A glutamate on an exposed strand of bacterial acylphosphatase marked this binding site. The starting antibody Fv met its charge with a lysine and an arginine from VL, while VH reached across neighbouring strands to a helix.

Target: MNKRLKITIEGEVQGVSFRYYAKAEADSLGLQGYIKNLPDGSVYVEVEGSDNALSKFVTWCHDGPKHAQVREINVDSVSELKGFKEFEIQFQ

Starting Fv: VH: QVQLVQSGAEVKKPGASVKVSCKASGYDFTYNPLNWMRQAPGQGLEWMGWIVLAIGNTKYADKFQGRVTFTLDTSISTAYMELSRLRSDDTAVYYCARFRLTAEGPTSYWGQGTLVTVSS VL: DVVMTQSPLSLPVTLGQPASISCRSSQSLRDSNGNSYLHWYLQKPGQSPQLLIYKASNRASGVPDRFSGSGSGTDFTLKISRVEAEDVGVYYCMQRLPFTRTFGQGTKLEIK

In silico complex, binder last:
């Protein structure tokens, strides 16, 4: 069954292409949603998909791309889907 | 609503082990760490480590490495902390806690504490 | 190990007067973004700790504005502009570097 995850990623995660690599990862896993930078320097993701794909995506987020330093992740699971059509990067 | 309810007080002899349970409601262990702390009588808080299911991962504070084990039973939404080779200075209140990070800032949810007394 | 040192350990205060608590870390808590990962907690008698200040200077939700935090790197201060009876308890600073947490020894605030 599909779920929606709300993910907050804290650390040195902006200015390191995090959003672009996260989109590549999400697309390869068949996940839909969006990712954006927050004003406090963290990254926020909403992502929908299967449990297996979501688990792989969360695992990737703990490592992040080459120059990122992920300090902590918070994940809230929600059963209600928004029906995203793609995984997109939202810009400020 | 996140709620963490811990097992009751225990009295143990030196050299024994204790296993403290932490039952969660409104909380999914799959993706988020559950932390364990303790507080000896008249002392400050001491972080023991955390466990999270999704990445198959535990972290133990150096002081407890080799003596503490965290486990989960997701079928009953319960986490466990087991501390072995108990000494009298392990007498403390043991807490489970979730440190939640949201877009509006961090929050925390703590269990009620479990007193473990180690005496001969 | 990161060592967190608080002073004072005992803080008797007259109602309505200011209070100040100092916390020092054995290593810098600052990241490349300028954030210092230092949190302040209050443990009221018989209760679990509650978050007051996060990342050195940000008040947690519902915390009165008489509480403020300052500092960066290794030296931090919690201030209470006017102490009220409900402020009694033990105050802890806590470092939150990646994958670790360390608490200070605690500062017991009491009304004279």
């Amino acid at each position: 069954m599909n779920k929606r995850l709300k993910i907050t990623i804290e650390g040195e995660v902006q200015g390191v292409s995090f959003r672009y690599y996260a989109k590549a990862e999400a697309d390869s896993l068949g996940l839909q949603g969006y990712i954006k930078n927050l004003p406090d320097g963290s990254v926020y993701v909403e992502v929908e998909g299967s449990d297996n794909a979501l688990s792989k995506f969360v695992t990737w987020c703990h490592d992040g791309p080459k120059h990122a330093q992920v300090r902590e992740i918070n994940v809230d699971s929600v059963s209600e889907l928004k029906g995203f059509k793609e995984f997109e990067i939202q810009f400020q | 609503q996140v709620q963490l309810v811990q097992s009751g007080a225990e009295v143990k002899k030196p050299g024994a082990s204790v296993k403290v349970s932490c039952k969660a409601s409104g909380y999914d262990f799959t993706y988020n760490p559950l932390n364990w702390m303790r507080q000896a009588p008249g002392q400050g808080l001491e972080w023991m480590g955390w466990i999270v299911l999704a990445i198959g991962n535990t972290k133990y504070a150096d002081k407890f490495q080799g003596r503490v084990t965290f486990t989960l039973d997701t079928s009953i939404s319960t986490a466990y902390m087991e501390l072995s080779r108990l000494r009298s200075d392990d007498t403390a209140v043991y807490y489970c806690a979730r440190f939640r990070l949201t877009a509006e800032g961090p929050t925390s949810y703590w269990g009620q504490g479990t007193l473990v007394t180690v005496s001969s | 190990d990161v060592v967190m040192t608080q002073s004072p350990l005992s803080l008797p205060v007259t109602l309505g007067q200011p209070a100040s608590i100092s916390c020092r870390s054995s290593q810098s808590l600052r990241d490349s973004n300028g954030n210092s990962y230092l949190h302040w907690y209050l443990q009221k008698p018989g209760q679990s700790p509650q978050l007051l200040i996060y990342k050195a200077s940000n008040r947690a939700s519902g915390v009165p504005d008489r509480f403020s935090g300052s500092g960066s790197g290794t030296d931090f201060t919690l201030k209470i502009s006017r102490v009220e009876a409900e402020d009694v308890g033990v105050y802890y600073c806590m470092q939150r570097l990646p994958f670790t947490r360390t608490f200070g020894q605690g500062t017991k605030l009491e009304i004279k």

Every structure and binding outcome here was computed, not measured. Numbering is sequential along each chain; binder residues carry VH or VL, and unprefixed residues belong to the target. Each mutant was compared with the incumbent, the best design so far, and its edits were carried forward only where stated.

## Mutant 1

Put simply, VH p.Ala54Val with VH p.Arg100Gly tightened predicted binding, and both were carried forward. In CDR-H2, valine packed against helical Ser55, which alanine had only grazed. In CDR-H3, glycine gave up a salt bridge to Asp76, while VH Ala103 settled against Tyr44. Better packing plausibly helped, but the pairing obscured each edit's share.

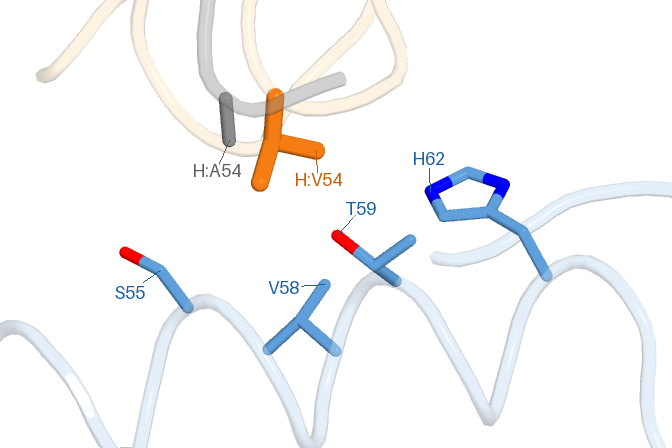
VH p.Ala54Val near Ser55 and Thr59, with the old side chain gray, the new orange and target residues blue. The close-ups each come from a single predicted structure, whose polar contacts are dashed; the discussion ignores those that don't recur across predictions.

## Mutant 2

The binder was altered by VH p.Ala103Asn and VL p.Pro98Tyr, and its modelled grip stayed about the same. Asparagine lost alanine's packing on Tyr44, and tyrosine only brushed Arg71, where proline had packed. A new hydrogen bond from the VL Leu97 backbone to Arg71 may have compensated.

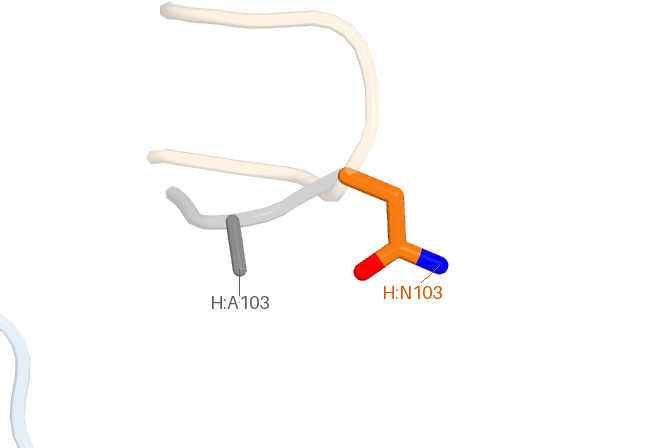
VH p.Ala103Asn, with the old binder overlaid on the new pose and no target residue close enough to draw.

## Mutant 3

For VH p.Glu104Ile, VL p.Arg96His and VL p.Pro98His, the computed verdict was little change. Isoleucine removed both a salt bridge to Lys6 and a like-charge approach to Asp76, which perhaps cancelled. In CDR-L3, VL His96 traded salt bridges to Glu10 and Glu72 for hydrogen bonding and packing with Glu72, while VL His98 left Arg71.

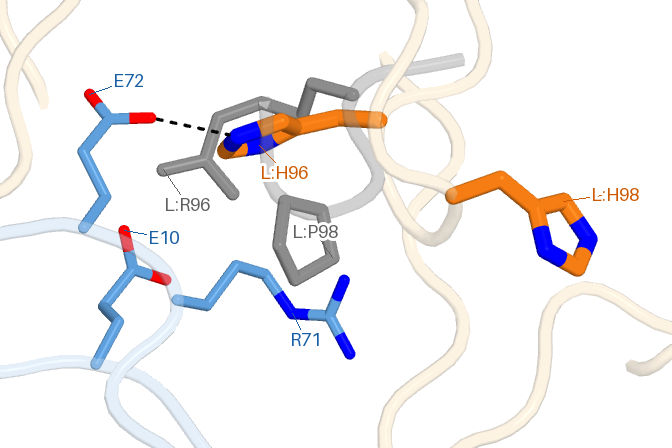
VL p.Arg96His and VL p.Pro98His beside Glu10, Arg71 and Glu72.

## Mutant 4

Against the incumbent, VH p.Val52Thr, VL p.Arg96Asn and VL p.Pro98Asp gave worse predicted binding. VH position 52 still skimmed His62. Asparagine replaced arginine's salt bridges with a hydrogen bond to Glu72, and aspartate lost proline's contact with Arg71. Mutant 3 had tolerated similar losses, so poorer packing or added negative charge near the glutamates might have made the difference.

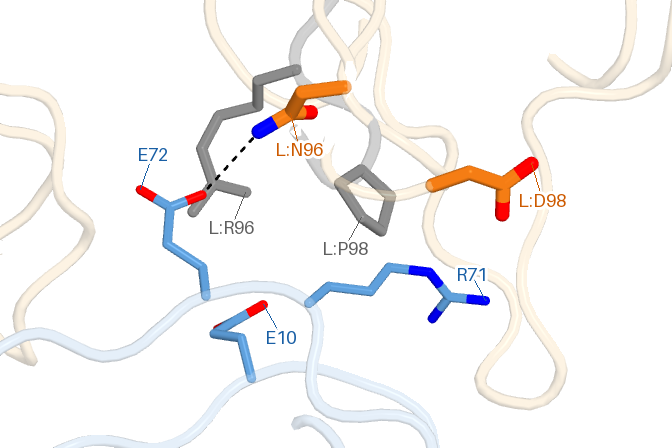
VL p.Arg96Asn and VL p.Pro98Asp beside Glu10, Arg71 and Glu72.

## Mutant 5

The VH p.Thr102Ile mutant seemed to match the incumbent in modelled affinity. Threonine had lain loosely near Thr8, Asn74 and Asp76, and isoleucine found no lasting partner, suggesting a peripheral position. VH Arg98 lost its hydrogen bond to Asn74 without evident cost.

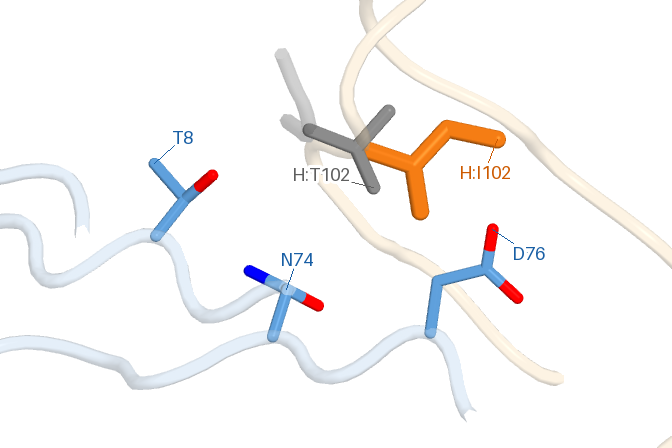
VH p.Thr102Ile near Thr8, Asn74 and Asp76.

## Mutant 6

Under VH p.Arg98Thr and VL p.Asp31His, predicted affinity fell sharply. The CDR-H3 arginine had bonded to Asn74 and paired with Asp76, while the CDR-L1 aspartate had paired with Arg71. Losing those charges was a plausible cause, but the mutant could not be placed reliably on the target, so its contacts remained unknown.

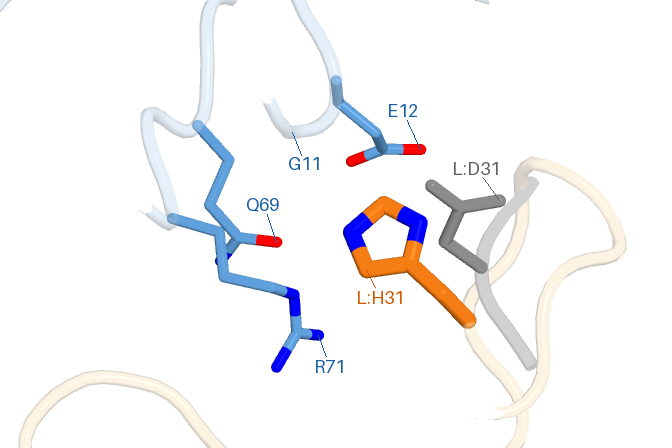
VL p.Asp31His with Glu12, Gln69 and Arg71.

## Mutant 7

In short, VH p.Arg98Lys, VL p.Asp31Met and VL p.Asn33Ser left expected binding much as before. Lysine kept the Asn74 hydrogen bond but lost the Asp76 bridge. Methionine exchanged aspartate's salt bridge for packing on Glu12 and Arg71, and serine bonded to Glu12 instead of the Gly11 backbone. Both bridges thus appeared replaceable; mutant 6 may instead have missed a long, basic side chain at VH position 98.

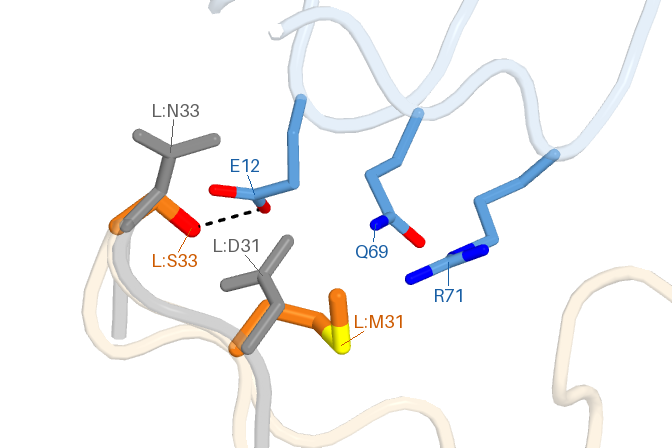
VL p.Asp31Met and VL p.Asn33Ser near Glu12 and Arg71, with the old binder overlaid on the new pose.

## Mutant 8

The binder received VH p.Asn32Val and VH p.Glu104Asn, and its computed grip loosened. In CDR-H1, valine packed on Asn74 and Val75, but its nonpolar side chain could not reproduce asparagine's hydrogen bond to the Val75 backbone. VH Asn104 lost the Lys6 bridge. Since mutant 3 had tolerated that loss, the missing hydrogen bond was the likelier cause.

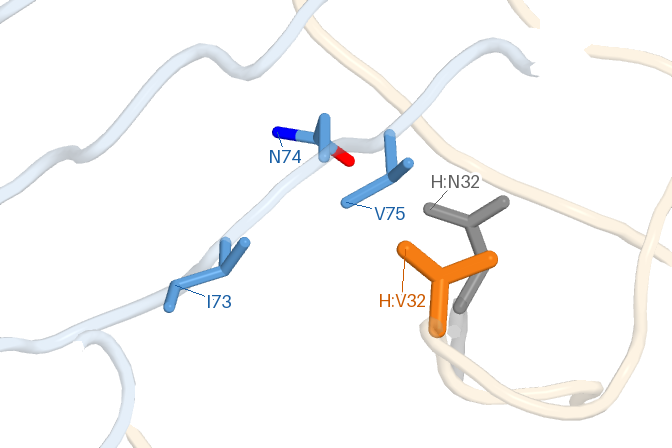
VH p.Asn32Val alongside Ile73, Asn74 and Val75.

## Mutant 9

The predicted verdict on VH p.Pro33Tyr was improved binding, and the edit was kept. Proline had scarcely reached Glu72 and Ile73, whereas tyrosine packed against His62 and Glu72. Its broad ring probably filled space between helix and strand. VH Leu101 also gained packing on Thr8.

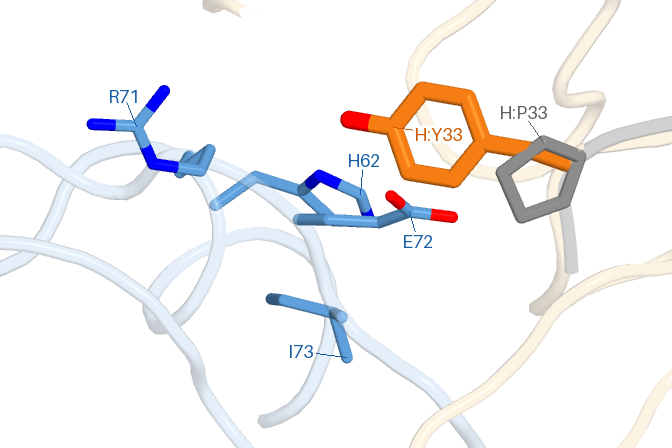
VH p.Pro33Tyr with His62, Glu72 and Ile73.

## Mutant 10

Set against the new incumbent, VH p.Leu101Phe was about equivalent in modelled binding. Phenylalanine preserved the packing on Thr8 and Glu10, although a backbone hydrogen bond to Thr8 disappeared. This strand surface apparently accepted either hydrophobic shape.

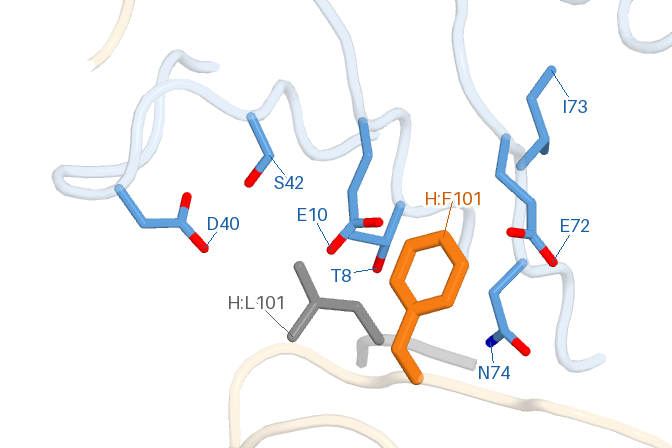
VH p.Leu101Phe near Thr8, Glu10 and Asn74.

## Mutant 11

The VL p.Tyr37Glu mutant appeared level with the incumbent in computed affinity. Glutamate still packed on Arg71 and added a salt bridge to it. However, Arg71 lost contact with VL Pro98 and lay near the like charge of VL Arg96, possibly offsetting the gain.

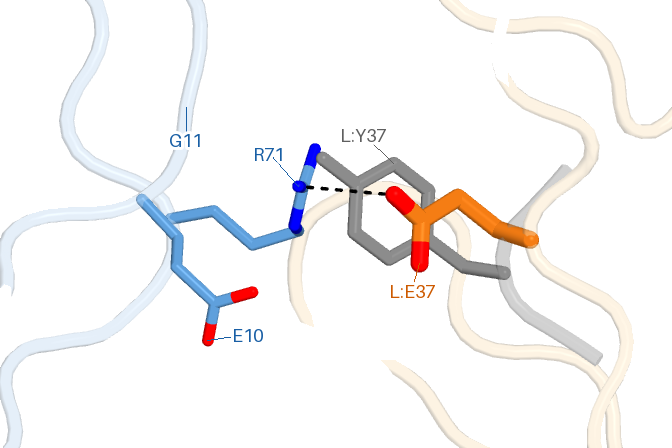
VL p.Tyr37Glu beside Glu10, Gly11 and Arg71.

## Mutant 12

With VH p.Leu101Asn, VH p.Thr102Ile and VL p.Tyr37Leu, predicted affinity moved downward. Asparagine hydrogen-bonded to Glu10 and, through its backbone, Asn74, but surrendered the packing on Thr8. The isoleucine, previously neutral alone, stayed marginal, and VL Leu37 still lay against Arg71. Suspicion therefore fell on the lost hydrophobic cover at VH position 101.

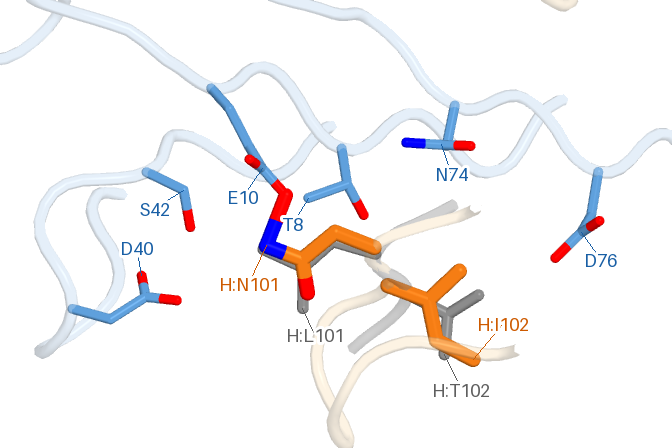
VH p.Leu101Asn and VH p.Thr102Ile near Thr8, Glu10 and Asn74.

## Mutant 13

Simply stated, VH p.Val54Ala made the binder stick less tightly in the model. Alanine lost the packing on Ser55 and only grazed Thr59. This reversal isolated one edit from mutant 1, supporting the idea that valine's extra bulk was needed to meet the helix.

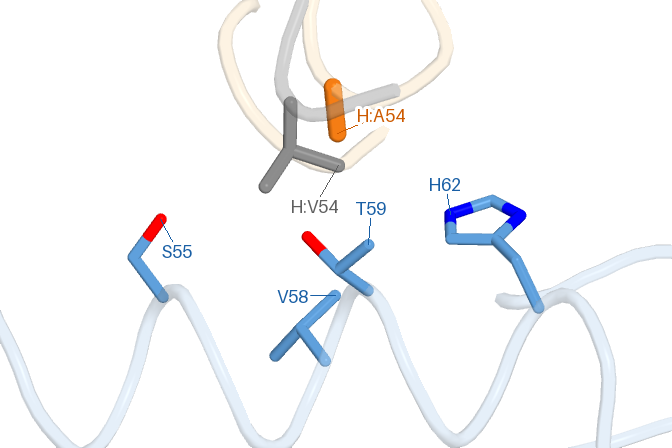
VH p.Val54Ala facing Ser55, Val58 and Thr59.

## Mutant 14

The binder was changed by VH p.Gly100Arg, VH p.Ala103Met and VH p.Pro106Ala. Its predicted grip tightened, and all three were retained. Arginine restored the Asp76 salt bridge, and methionine extended alanine's Tyr44 contact to Lys36 and Leu38, a patch suited to a flexible, nonpolar chain. VH position 106 made no persistent contact before or after. VH Leu101 engaged Asn74 as VH Arg98 released it. No single edit could be credited.

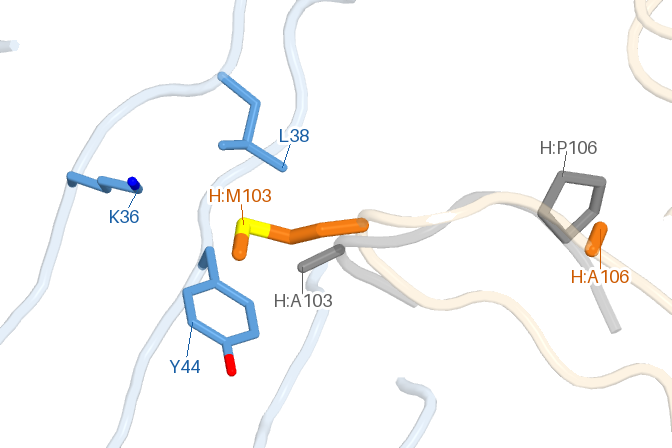
VH p.Ala103Met and VH p.Pro106Ala, with Lys36, Leu38 and Tyr44.

## Mutant 15

For VL p.Tyr37Gln with VL p.Leu97Asp, the modelled verdict was weaker binding. Glutamine kept tyrosine's contact with Arg71, and neither residue at VL position 97 held the target steadily. Although VL Asp31 gained a bridge to Arg71, VH Leu101 lost packing on Thr8 and Asn74, and VL Pro98 on Arg71. The cost may have been indirect, through shifted loops.

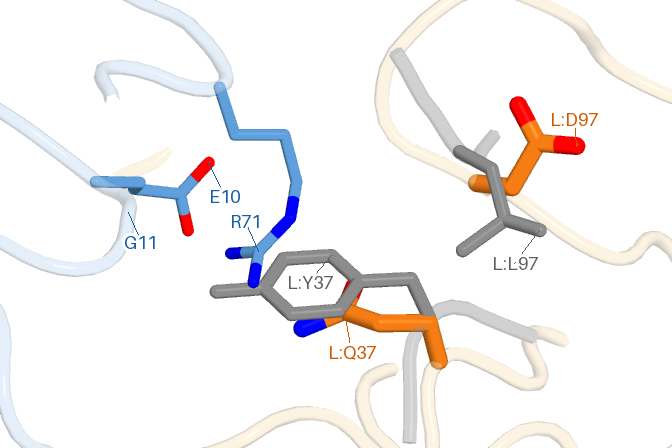
VL p.Tyr37Gln and VL p.Leu97Asp, with Glu10, Gly11 and Arg71.

## Mutant 16

Compared with the incumbent, VL p.Asn33His gave roughly equal predicted binding. Histidine lost the hydrogen bond to the Gly11 backbone, stayed against Gly41 and reached Gln14. Glu12 gained hydrogen bonding with VL Ser32 but approached the like charge of VL Asp31, so gains and losses perhaps balanced.

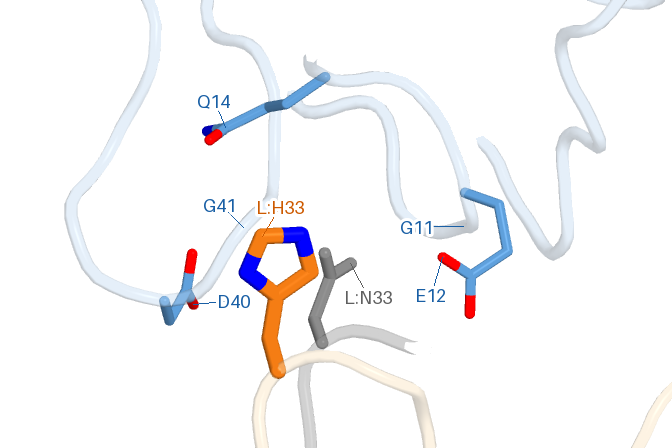
VL p.Asn33His among Gly11, Glu12, Gln14 and Gly41.

## What the target favored

Mutant 14 was the overall best, with far better predicted binding than the start. Its net edits were VH p.Pro33Tyr, VH p.Ala54Val, VH p.Ala103Met and VH p.Pro106Ala.

Final Fv: VH: QVQLVQSGAEVKKPGASVKVSCKASGYDFTYNYLNWMRQAPGQGLEWMGWIVLVIGNTKYADKFQGRVTFTLDTSISTAYMELSRLRSDDTAVYYCARFRLTMEGATSYWGQGTLVTVSS VL: DVVMTQSPLSLPVTLGQPASISCRSSQSLRDSNGNSYLHWYLQKPGQSPQLLIYKASNRASGVPDRFSGSGSGTDFTLKISRVEAEDVGVYYCMQRLPFTRTFGQGTKLEIK

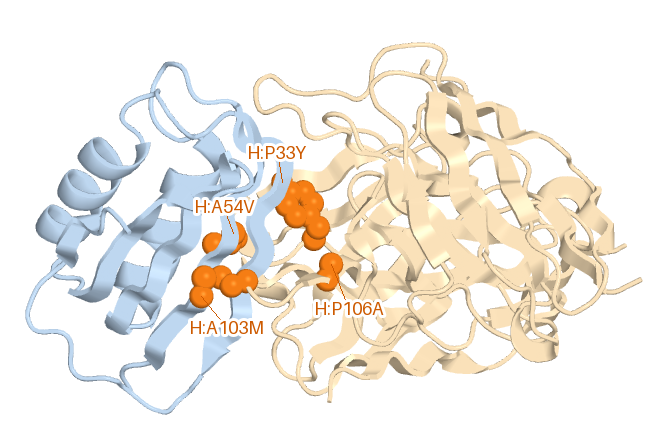
The final complex, with the target pale blue, the binder pale orange and side chains differing from the start as orange spheres.

At the helix, the predictions favored aromatic or branched side chains: VH Tyr33 against His62 and VH Val54 against Ser55, alongside the unedited VH Tyr31 and VH Ile55. On the strands, they favored a hydrogen-bonding side chain at VH position 32 for the Val75 backbone and a hydrophobic one at VH position 101 over Thr8 and Glu10. VH Met103, covering Lys36, Leu38 and Tyr44, was favored as part of a combination.

Basic residues faced the target's acids: VH Arg98 and VH Arg100 at Asp76, and VL Lys55, VL Arg96 and VL Arg101 around Glu10 and Glu72. Several individual salt bridges were nevertheless dispensable.

The predictions argued directly against shrinking VH Val54. Less certainly, because the edits came in groups, they argued against a nonpolar VH position 32, a short VH position 98, a polar VH position 101, and aspartate at VL position 97 or 98.